Binding the helix and strand surface of YhbY

A surface that mixes greasy side chains with long, charged ones poses an awkward chemical problem. A binder has to cover the nonpolar parts while giving a partner to any charge it takes out of water. The site here, on the ribosome assembly RNA-binding protein YhbY from Lactobacillaceae, was such a surface.

The target sequence: MQLTGKQKRYLRSQANTLSPIFSVGKNGLTQNWVDEIVLALAKRELVKISLQQSADETAKEVADFIEAHSDITVAQTIGRTVVLYLPAKEDKYKKISLDLAKI

The starting design, an 89-residue minibinder: SYADLFYSLADLLESMVGKLVTKRSLKRKLRDFMIKNGFESSDALDGAAEAVDAAMAGAEEDEEVMMNLSLYNRLYDAMDKVLDRLASQ

Modelled complex:
């Protein structure tokens, strides 16, 4: 999904208050792990991932893997955090996606 | 709004990711969440406890379990069903 610069700035502002969900650790990057993130995004639309200190991967490598194995959009990478966006399919979970449509 | 309720649930569950939790501690937190959001009936509060039991099947009441992404998703899905049922009433 292609986002404008203004839309990306909005997602980053919304992500500032998010608590990170745990990311990859010693088990590495897997499709199962990406599938769990997709499930979380289906009902949240925007999540923040923090890489564990034990993880060998960089934030860019994690972001690239996620985009290659899903329809998730990476909105930001900063340090060891990755901000992920996926619009909800069900109307009851749509909030951020509705705001983005107005920008 | 309806989306605001689910985002508040997500905020609560996300605050516990990476910490040790028990069925008892989760039941207490989710009951408090239900009350704060106006779901005060015994049916609503029992529903929250049942959601924890379903998401943590096989764990003892005071058994410490790491709140990982999988447990987060199972709790969210179980609570989603409870909230959907209550909203349809």
């Amino acid at each position: 999904m292609q986002l404008t610069g203004k839309q990306k700035r909005y997602l980053r502002s919304q992500a500032n208050t998010l608590s990170p969900i745990f990311s990859v650790g010693k088990n590495g990057l897997t499709q199962n792990w990406v599938d769990e993130i997709v499930l979380a995004l289906a009902k949240r639309e925007l999540v923040k991932i923090s890489l564990q200190q034990s993880a060998d991967e960089t934030a860019k490598e994690v972001a690239d893997f996620i985009e290659a194995h899903s329809d998730i959009t990476v909105a930001q990478t900063i340090g060891r955090t990755v901000v992920l966006y996926l619009p909800a399919k069900e109307d009851k979970y749509k909030k951020i996606s509705l705001d983005l449509a107005k920008i | 709004s309806y989306a605001d309720l689910f985002y508040s649930l997500a905020d609560l569950l996300e605050s516990m990711v990476g910490k040790l939790v028990t069925k008892r501690s989760l039941k207490r937190k989710l009951r408090d969440f239900m009350i704060k959001n106006g779901f005060e009936s015994s049916d609503a509060l029992d529903g929250a406890a049942e959601a924890v039991d379903a998401a943590m099947a096989g764990a003892e009441e005071d058994e410490e379990v790491m709140m990982n992404l999988s447990l987060y998703n199972r709790l969210y899905d179980a609570m989603d069903k409870v909230l959907d049922r209550l909203a349809s009433q």

Every structure below was modelled, and every verdict on binding is a prediction from those models, with nothing measured. The binder met the target mainly through its first and fourth helices. A script chose the mutations and applied them to the best binder so far, which I call the working design.

The first design carried Y7D. In helix 1, Y7 lay against target R44, K95 and I96 and made hydrogen bonds to R44 and E45. I'd call Y7D a predicted loser for binding. The aspartate formed salt bridges with target R44 and K95, but these apparently could not replace the packing of an aromatic ring.

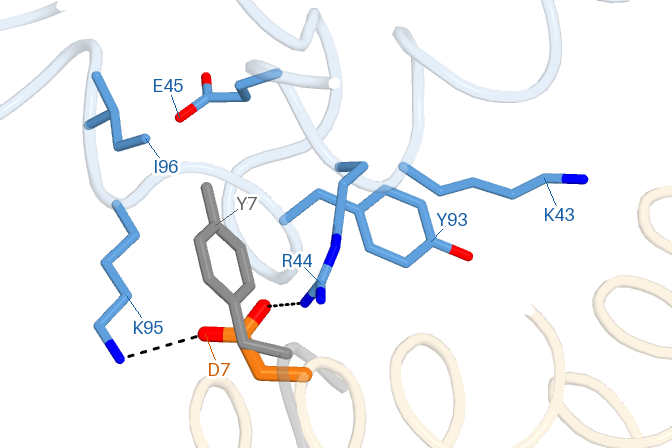
Y7D, with the old side chain in gray, the new one in orange and target residues, including R44, E45, K95 and I96, in blue. Throughout, dashed lines are the polar contacts of just the one model drawn; the discussion ignores those that don't recur across predictions.

One turn along the helix, A10V replaced an alanine that rested on target R44. This binder was predicted to be looser than the working design. The model gave no reliable placement for it, so I can only suspect that the branched valine crowded the arginine or suited the helix less well.

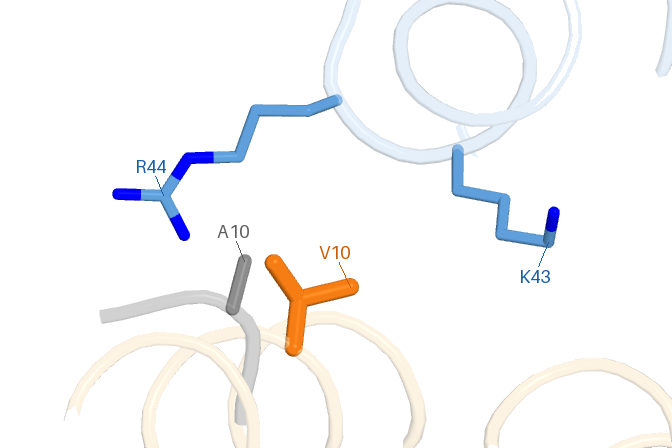
A10V beside target K43 and R44.

In helix 4, Y72S changed a tyrosine that only grazed target A40. Following Y72S, the modelled complex showed severely impaired binding. No dependable arrangement emerged, and the one faint contact does not explain so large a loss.

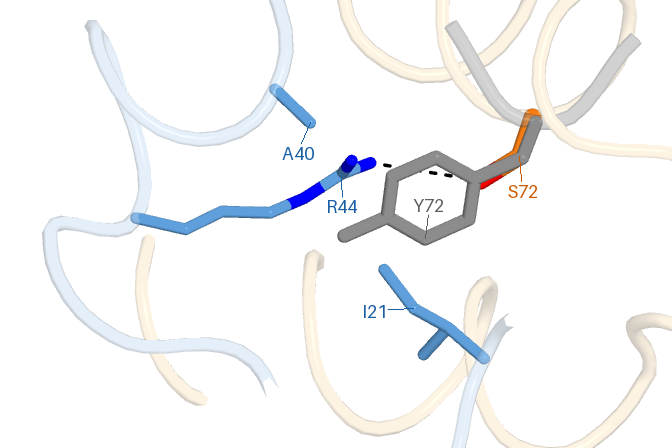
Y72S with target I21, A40 and R44.

The next design paired A10Q with N73L. A10 sat against target R44, while N73 touched target A40 and hydrogen-bonded to both the side chain and backbone of E36. I'd call the pair a heavy loser for predicted binding. The binder's position was uncertain, and neither mutation could be blamed alone.

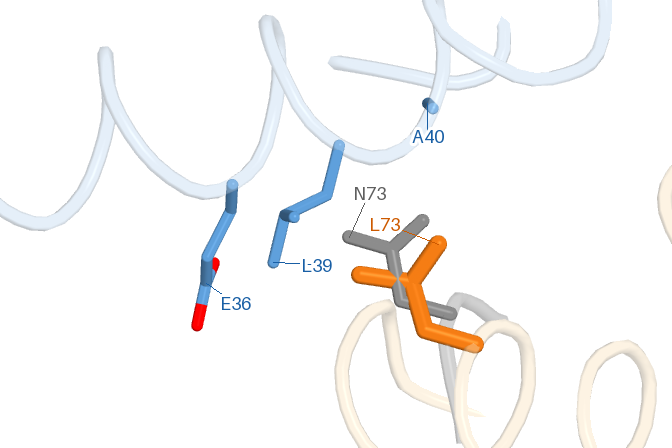
N73L near target E36, L39 and A40.

Y7F and D80V also came together. Y7 had its packing on target R44, K95 and I96 and its hydrogen bonds, while D80 made a salt bridge with target K92 and a hydrogen bond to Y93. The prediction was for weaker binding than the working design. Both mutations removed polar groups, but without a trustworthy structure their effects could not be traced.

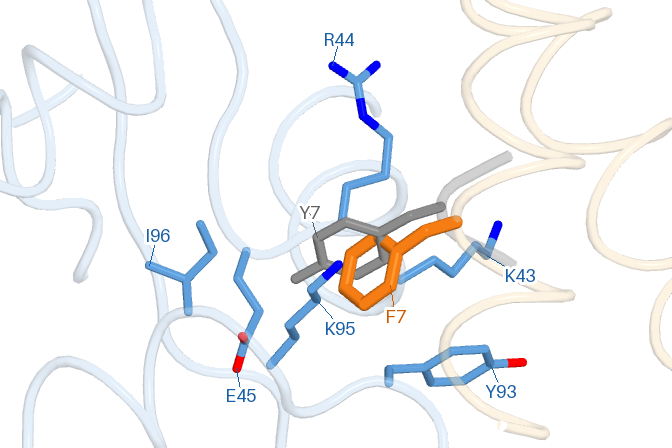
Y7F among target R44, E45, K95 and I96.

V17G removed a binder loop side chain that leaned on target I21 and F22. Following V17G, the complex showed greatly improved predicted binding, and this became the working design. The glycine made no lasting contact. Elsewhere, binder D80 gained a salt bridge with target K43 and packing on Y93, while binder Y7 lost a backbone hydrogen bond to target R44. A smaller, more flexible loop residue may have let the helices settle differently.

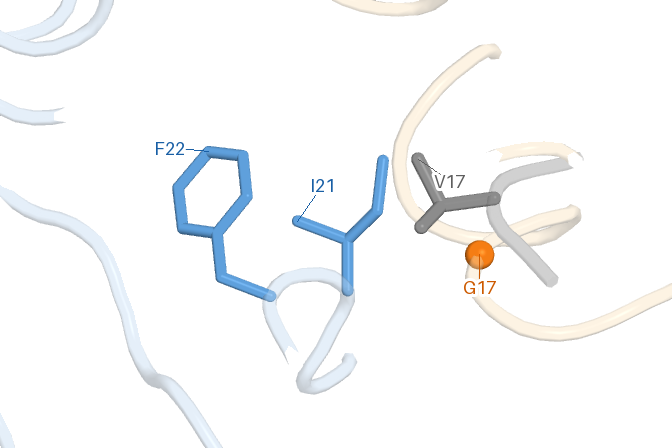
V17G next to target I21 and F22.

L69M altered a helix 4 leucine nestled against target F22, E36 and I37. I'd call it a big loser for modelled binding. Methionine kept all three neighbours and also reached target W33, so the contacts alone do not account for the result. Perhaps leucine's compact, branched shape fitted better.

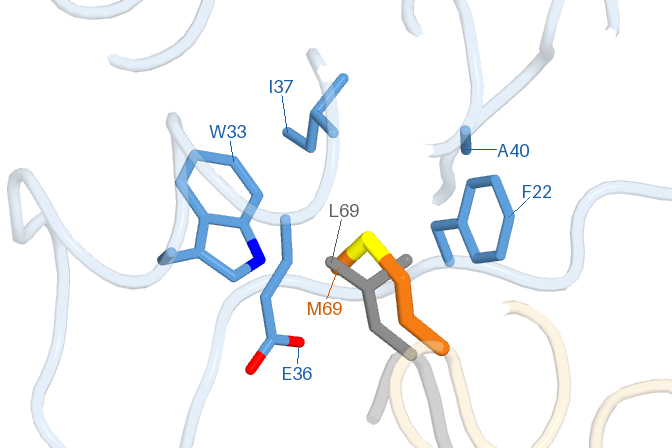
L69M with target F22, W33, E36 and I37.

Y72N replaced a tyrosine that by now lay against both target I21 and A40. The binder was predicted to be far looser than the working design. Asparagine merely brushed target R44, and binder Y76 lost its packing on target K43. Like serine, asparagine was probably too small and polar to stand in for the ring.

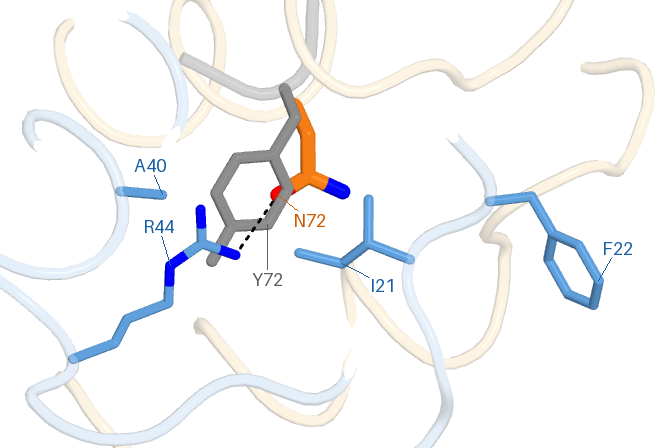
Y72N near target I21, F22, A40 and R44.

N73V exchanged the asparagine that hydrogen-bonded to target E36 and touched A40. Following N73V, the computed complex showed improved binding, and the mutation was kept. Valine packed against target L39 and A40, while binder S70 picked up a hydrogen bond to target E36. Binder L69 left target I37, but gained contact with S23 and a backbone-to-backbone hydrogen bond with F22. A small nonpolar residue seemed to suit this patch, with a neighbour satisfying the glutamate.

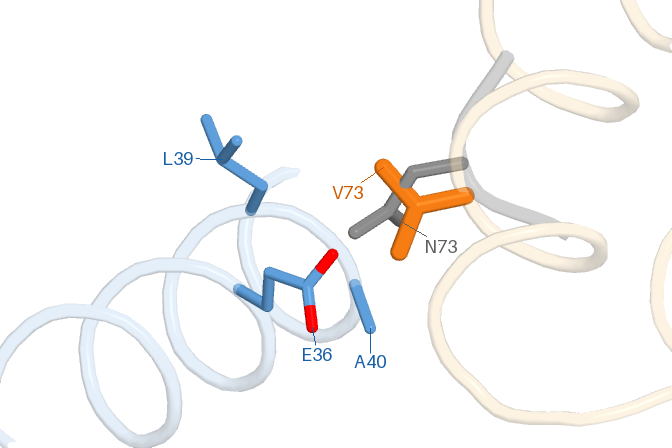
N73V beside target E36, L39 and A40.

Y72W put tryptophan in place of the tyrosine lying on target I21 and A40. I'd call it a predicted loser by a wide margin. The new ring touched target F22 and A40, and binder F6 gained contact with target Y93. However, binder L69 lost its backbone bond to target F22, and binder V73 and Y76 each lost an interaction with target A40. The bulkier ring probably displaced its neighbours.

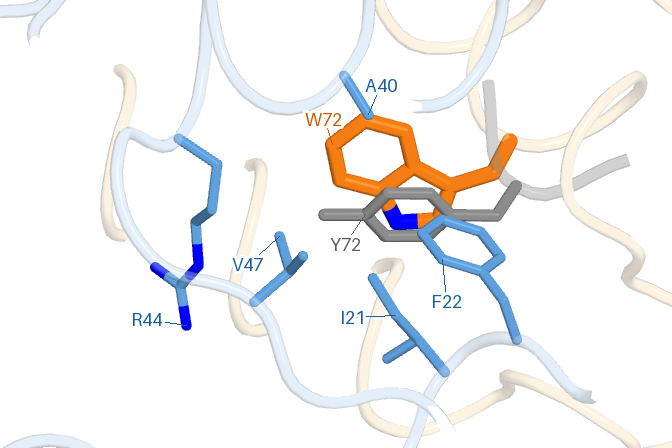
Y72W among target I21, F22, A40 and V47.

The next design combined F6I and D84E. F6 rested on target K43, and D84 formed a salt bridge with target K92. This binder was predicted to be tighter than the working design, so both mutations were carried forward. Isoleucine only skimmed target K43 and Y93, and glutamate kept the salt bridge. Binder Y7 gained a hydrogen bond to the backbone of target Y93 and binder E14 reached target S19, though binder Y76 let go of target A40. Helix 1 may have seated better, but the credit belongs to the pair.

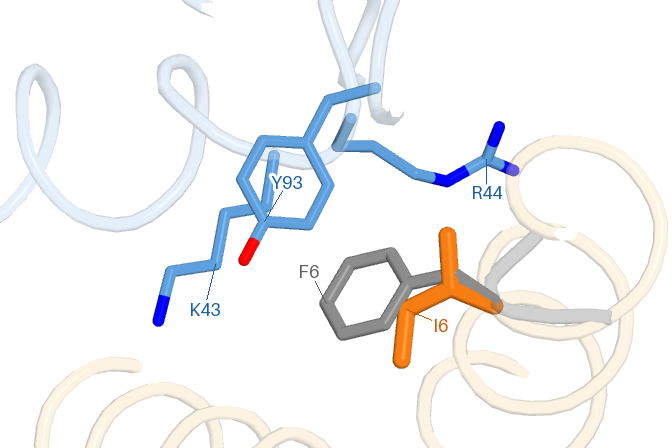
F6I with target K43, R44 and Y93.

D4Q and L69Y followed together. D4 paired with the charge of target K95, while L69 touched target I21, S23 and E36 and made its backbone bond with F22. With both mutations, the modelled complex showed badly impaired binding. Glutamine touched target K95 without a salt bridge. Tyrosine lay against target F22 and E36, with a hydrogen bond to the backbone of E36 instead of F22, and binder S70 lost its own bond to E36. Lost charge, added bulk or both could have been responsible.

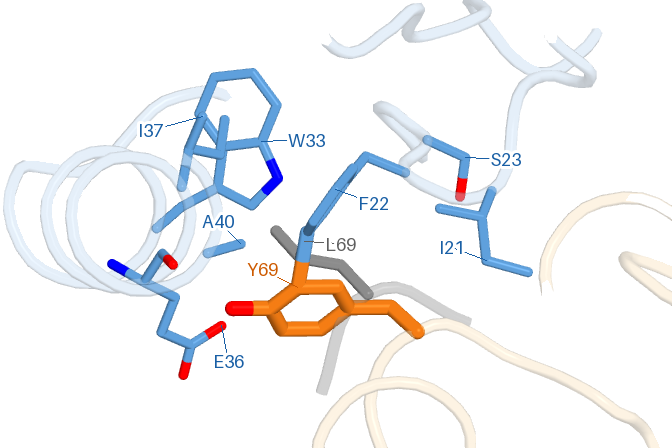
L69Y near target I21, F22, S23 and E36.

V73F replaced the valine sitting on target L39 and A40. I'd call it a major loser for predicted binding. Phenylalanine touched the same two residues, but binder E14, S70 and Y72 lost contacts with target S19, E36 and A40, respectively. The ring likely took up too much room for close packing nearby.

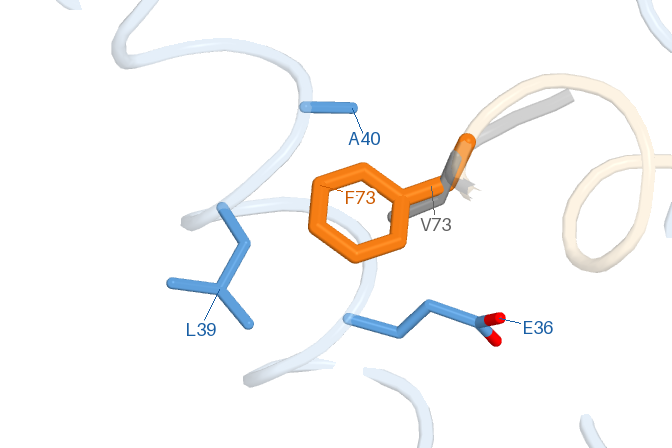
V73F beside target E36, L39 and A40.

E84K reversed the charge of the glutamate paired with target K92. The binder was predicted to be on par with the working design, which stayed as it was. Lysine made only glancing contact with target K92 and Y93, suggesting that the salt bridge had contributed little, as is common for ion pairs exposed to water.

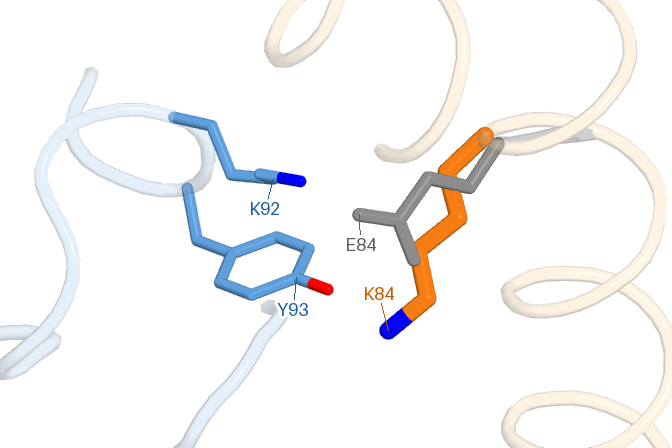
E84K with target K92 and Y93.

Y7F then appeared alone. Y7 packed against target R44, K95 and I96 and hydrogen-bonded to E45 and the backbones of R44 and Y93. Following Y7F, the complex showed essentially unchanged predicted binding, and the working design kept its tyrosine. Phenylalanine lost the hydrogen bonds but preserved the packing, so the ring seemed to be what mattered. That casts suspicion on D80V in the earlier pair, although the background differed.

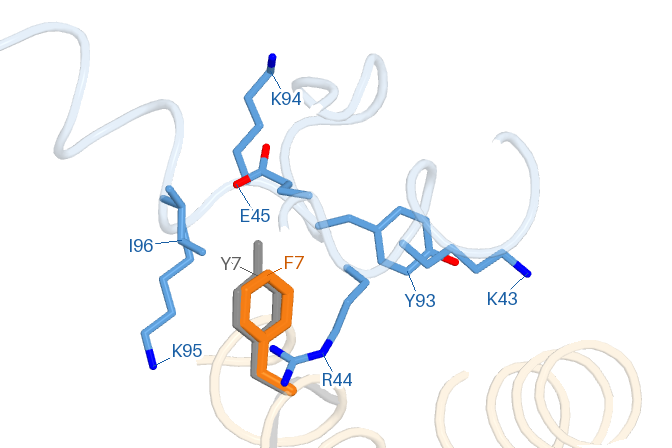
Y7F surrounded by target R44, E45, Y93, K95 and I96.

E14L changed a helix 1 glutamate that touched target S19 and I21 and formed a salt bridge with R44. I'd call it a loser for computed binding. Leucine retained only the contact with target I21, and binder L69 lost its backbone bond to target F22. Nonpolar contact alone apparently could not make up for the charge pair.

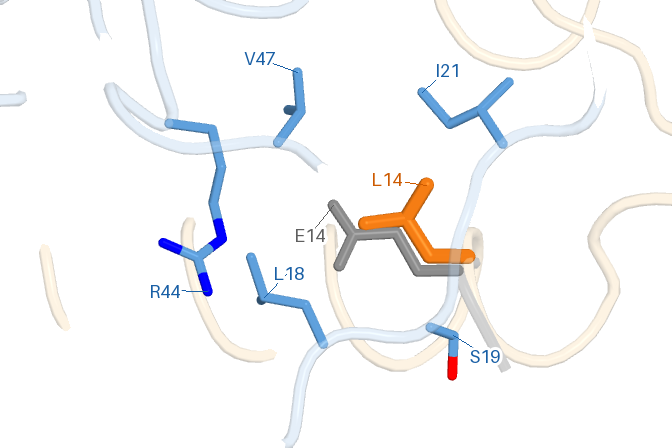
E14L near target S19, I21 and R44.

E14Q and D80T neutralized two acids. E14 had the contacts just described, while D80 lay against target K43 and Y93, with a salt bridge to the first and a hydrogen bond to the second. The expected binding was looser than in the working design. Glutamine kept the packing on target S19 and I21, and threonine hydrogen-bonded to target K43, but both salt bridges vanished, as did a backbone bond between binder A3 and target K92. The lost charges are a plausible cause, though their shares cannot be separated.

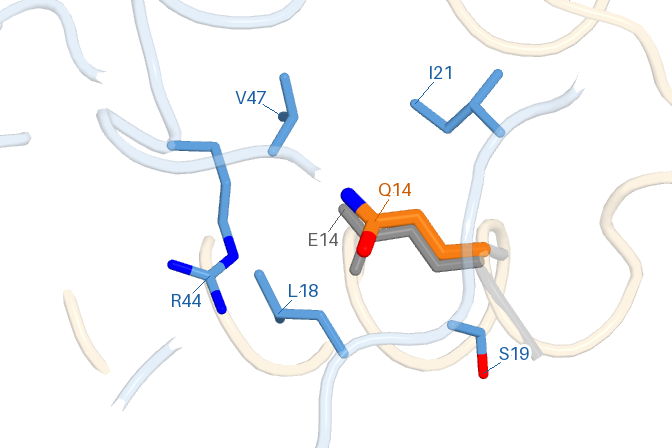
E14Q beside target S19, I21 and R44.

The best design overall carried F6I, V17G, N73V and D84E, and its predicted binding was far better than that of the start.

Its sequence: SYADLIYSLADLLESMGGKLVTKRSLKRKLRDFMIKNGFESSDALDGAAEAVDAAMAGAEEDEEVMMNLSLYVRLYDAMDKVLERLASQ

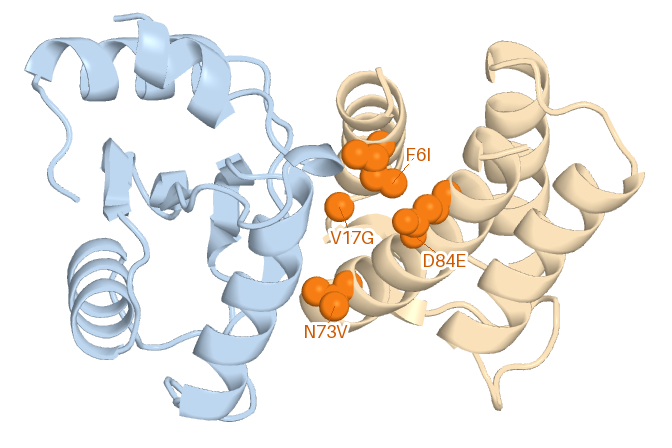
The final complex, with the target in pale blue, the binder in pale orange and the side chains that differ from the start as orange spheres.

For this target, the predictions favored acidic side chains facing its basic ones, around closely fitted nonpolar packing. On binder helix 1, that meant an aromatic ring at position 7, a small alanine at 10 and glutamate at 14, all meeting target R44. Binder D80 paired with target K43, and both designs that replaced it fell back, though each carried a second mutation. Binder D4, D11 and D77 made further salt bridges and Y76 lay across target K43 and R44, but none was tested alone. The charge at binder position 84 mattered little.

On binder helix 4, the models favored leucine at 69, tyrosine at 72 and valine at 73, against the target's I21 to S23 strand and E36 to A40 helix, along with glycine at loop position 17. They argued against larger rings at 72 or 73, methionine at 69, small polar residues at 7 or 72, and removing the charge at 14.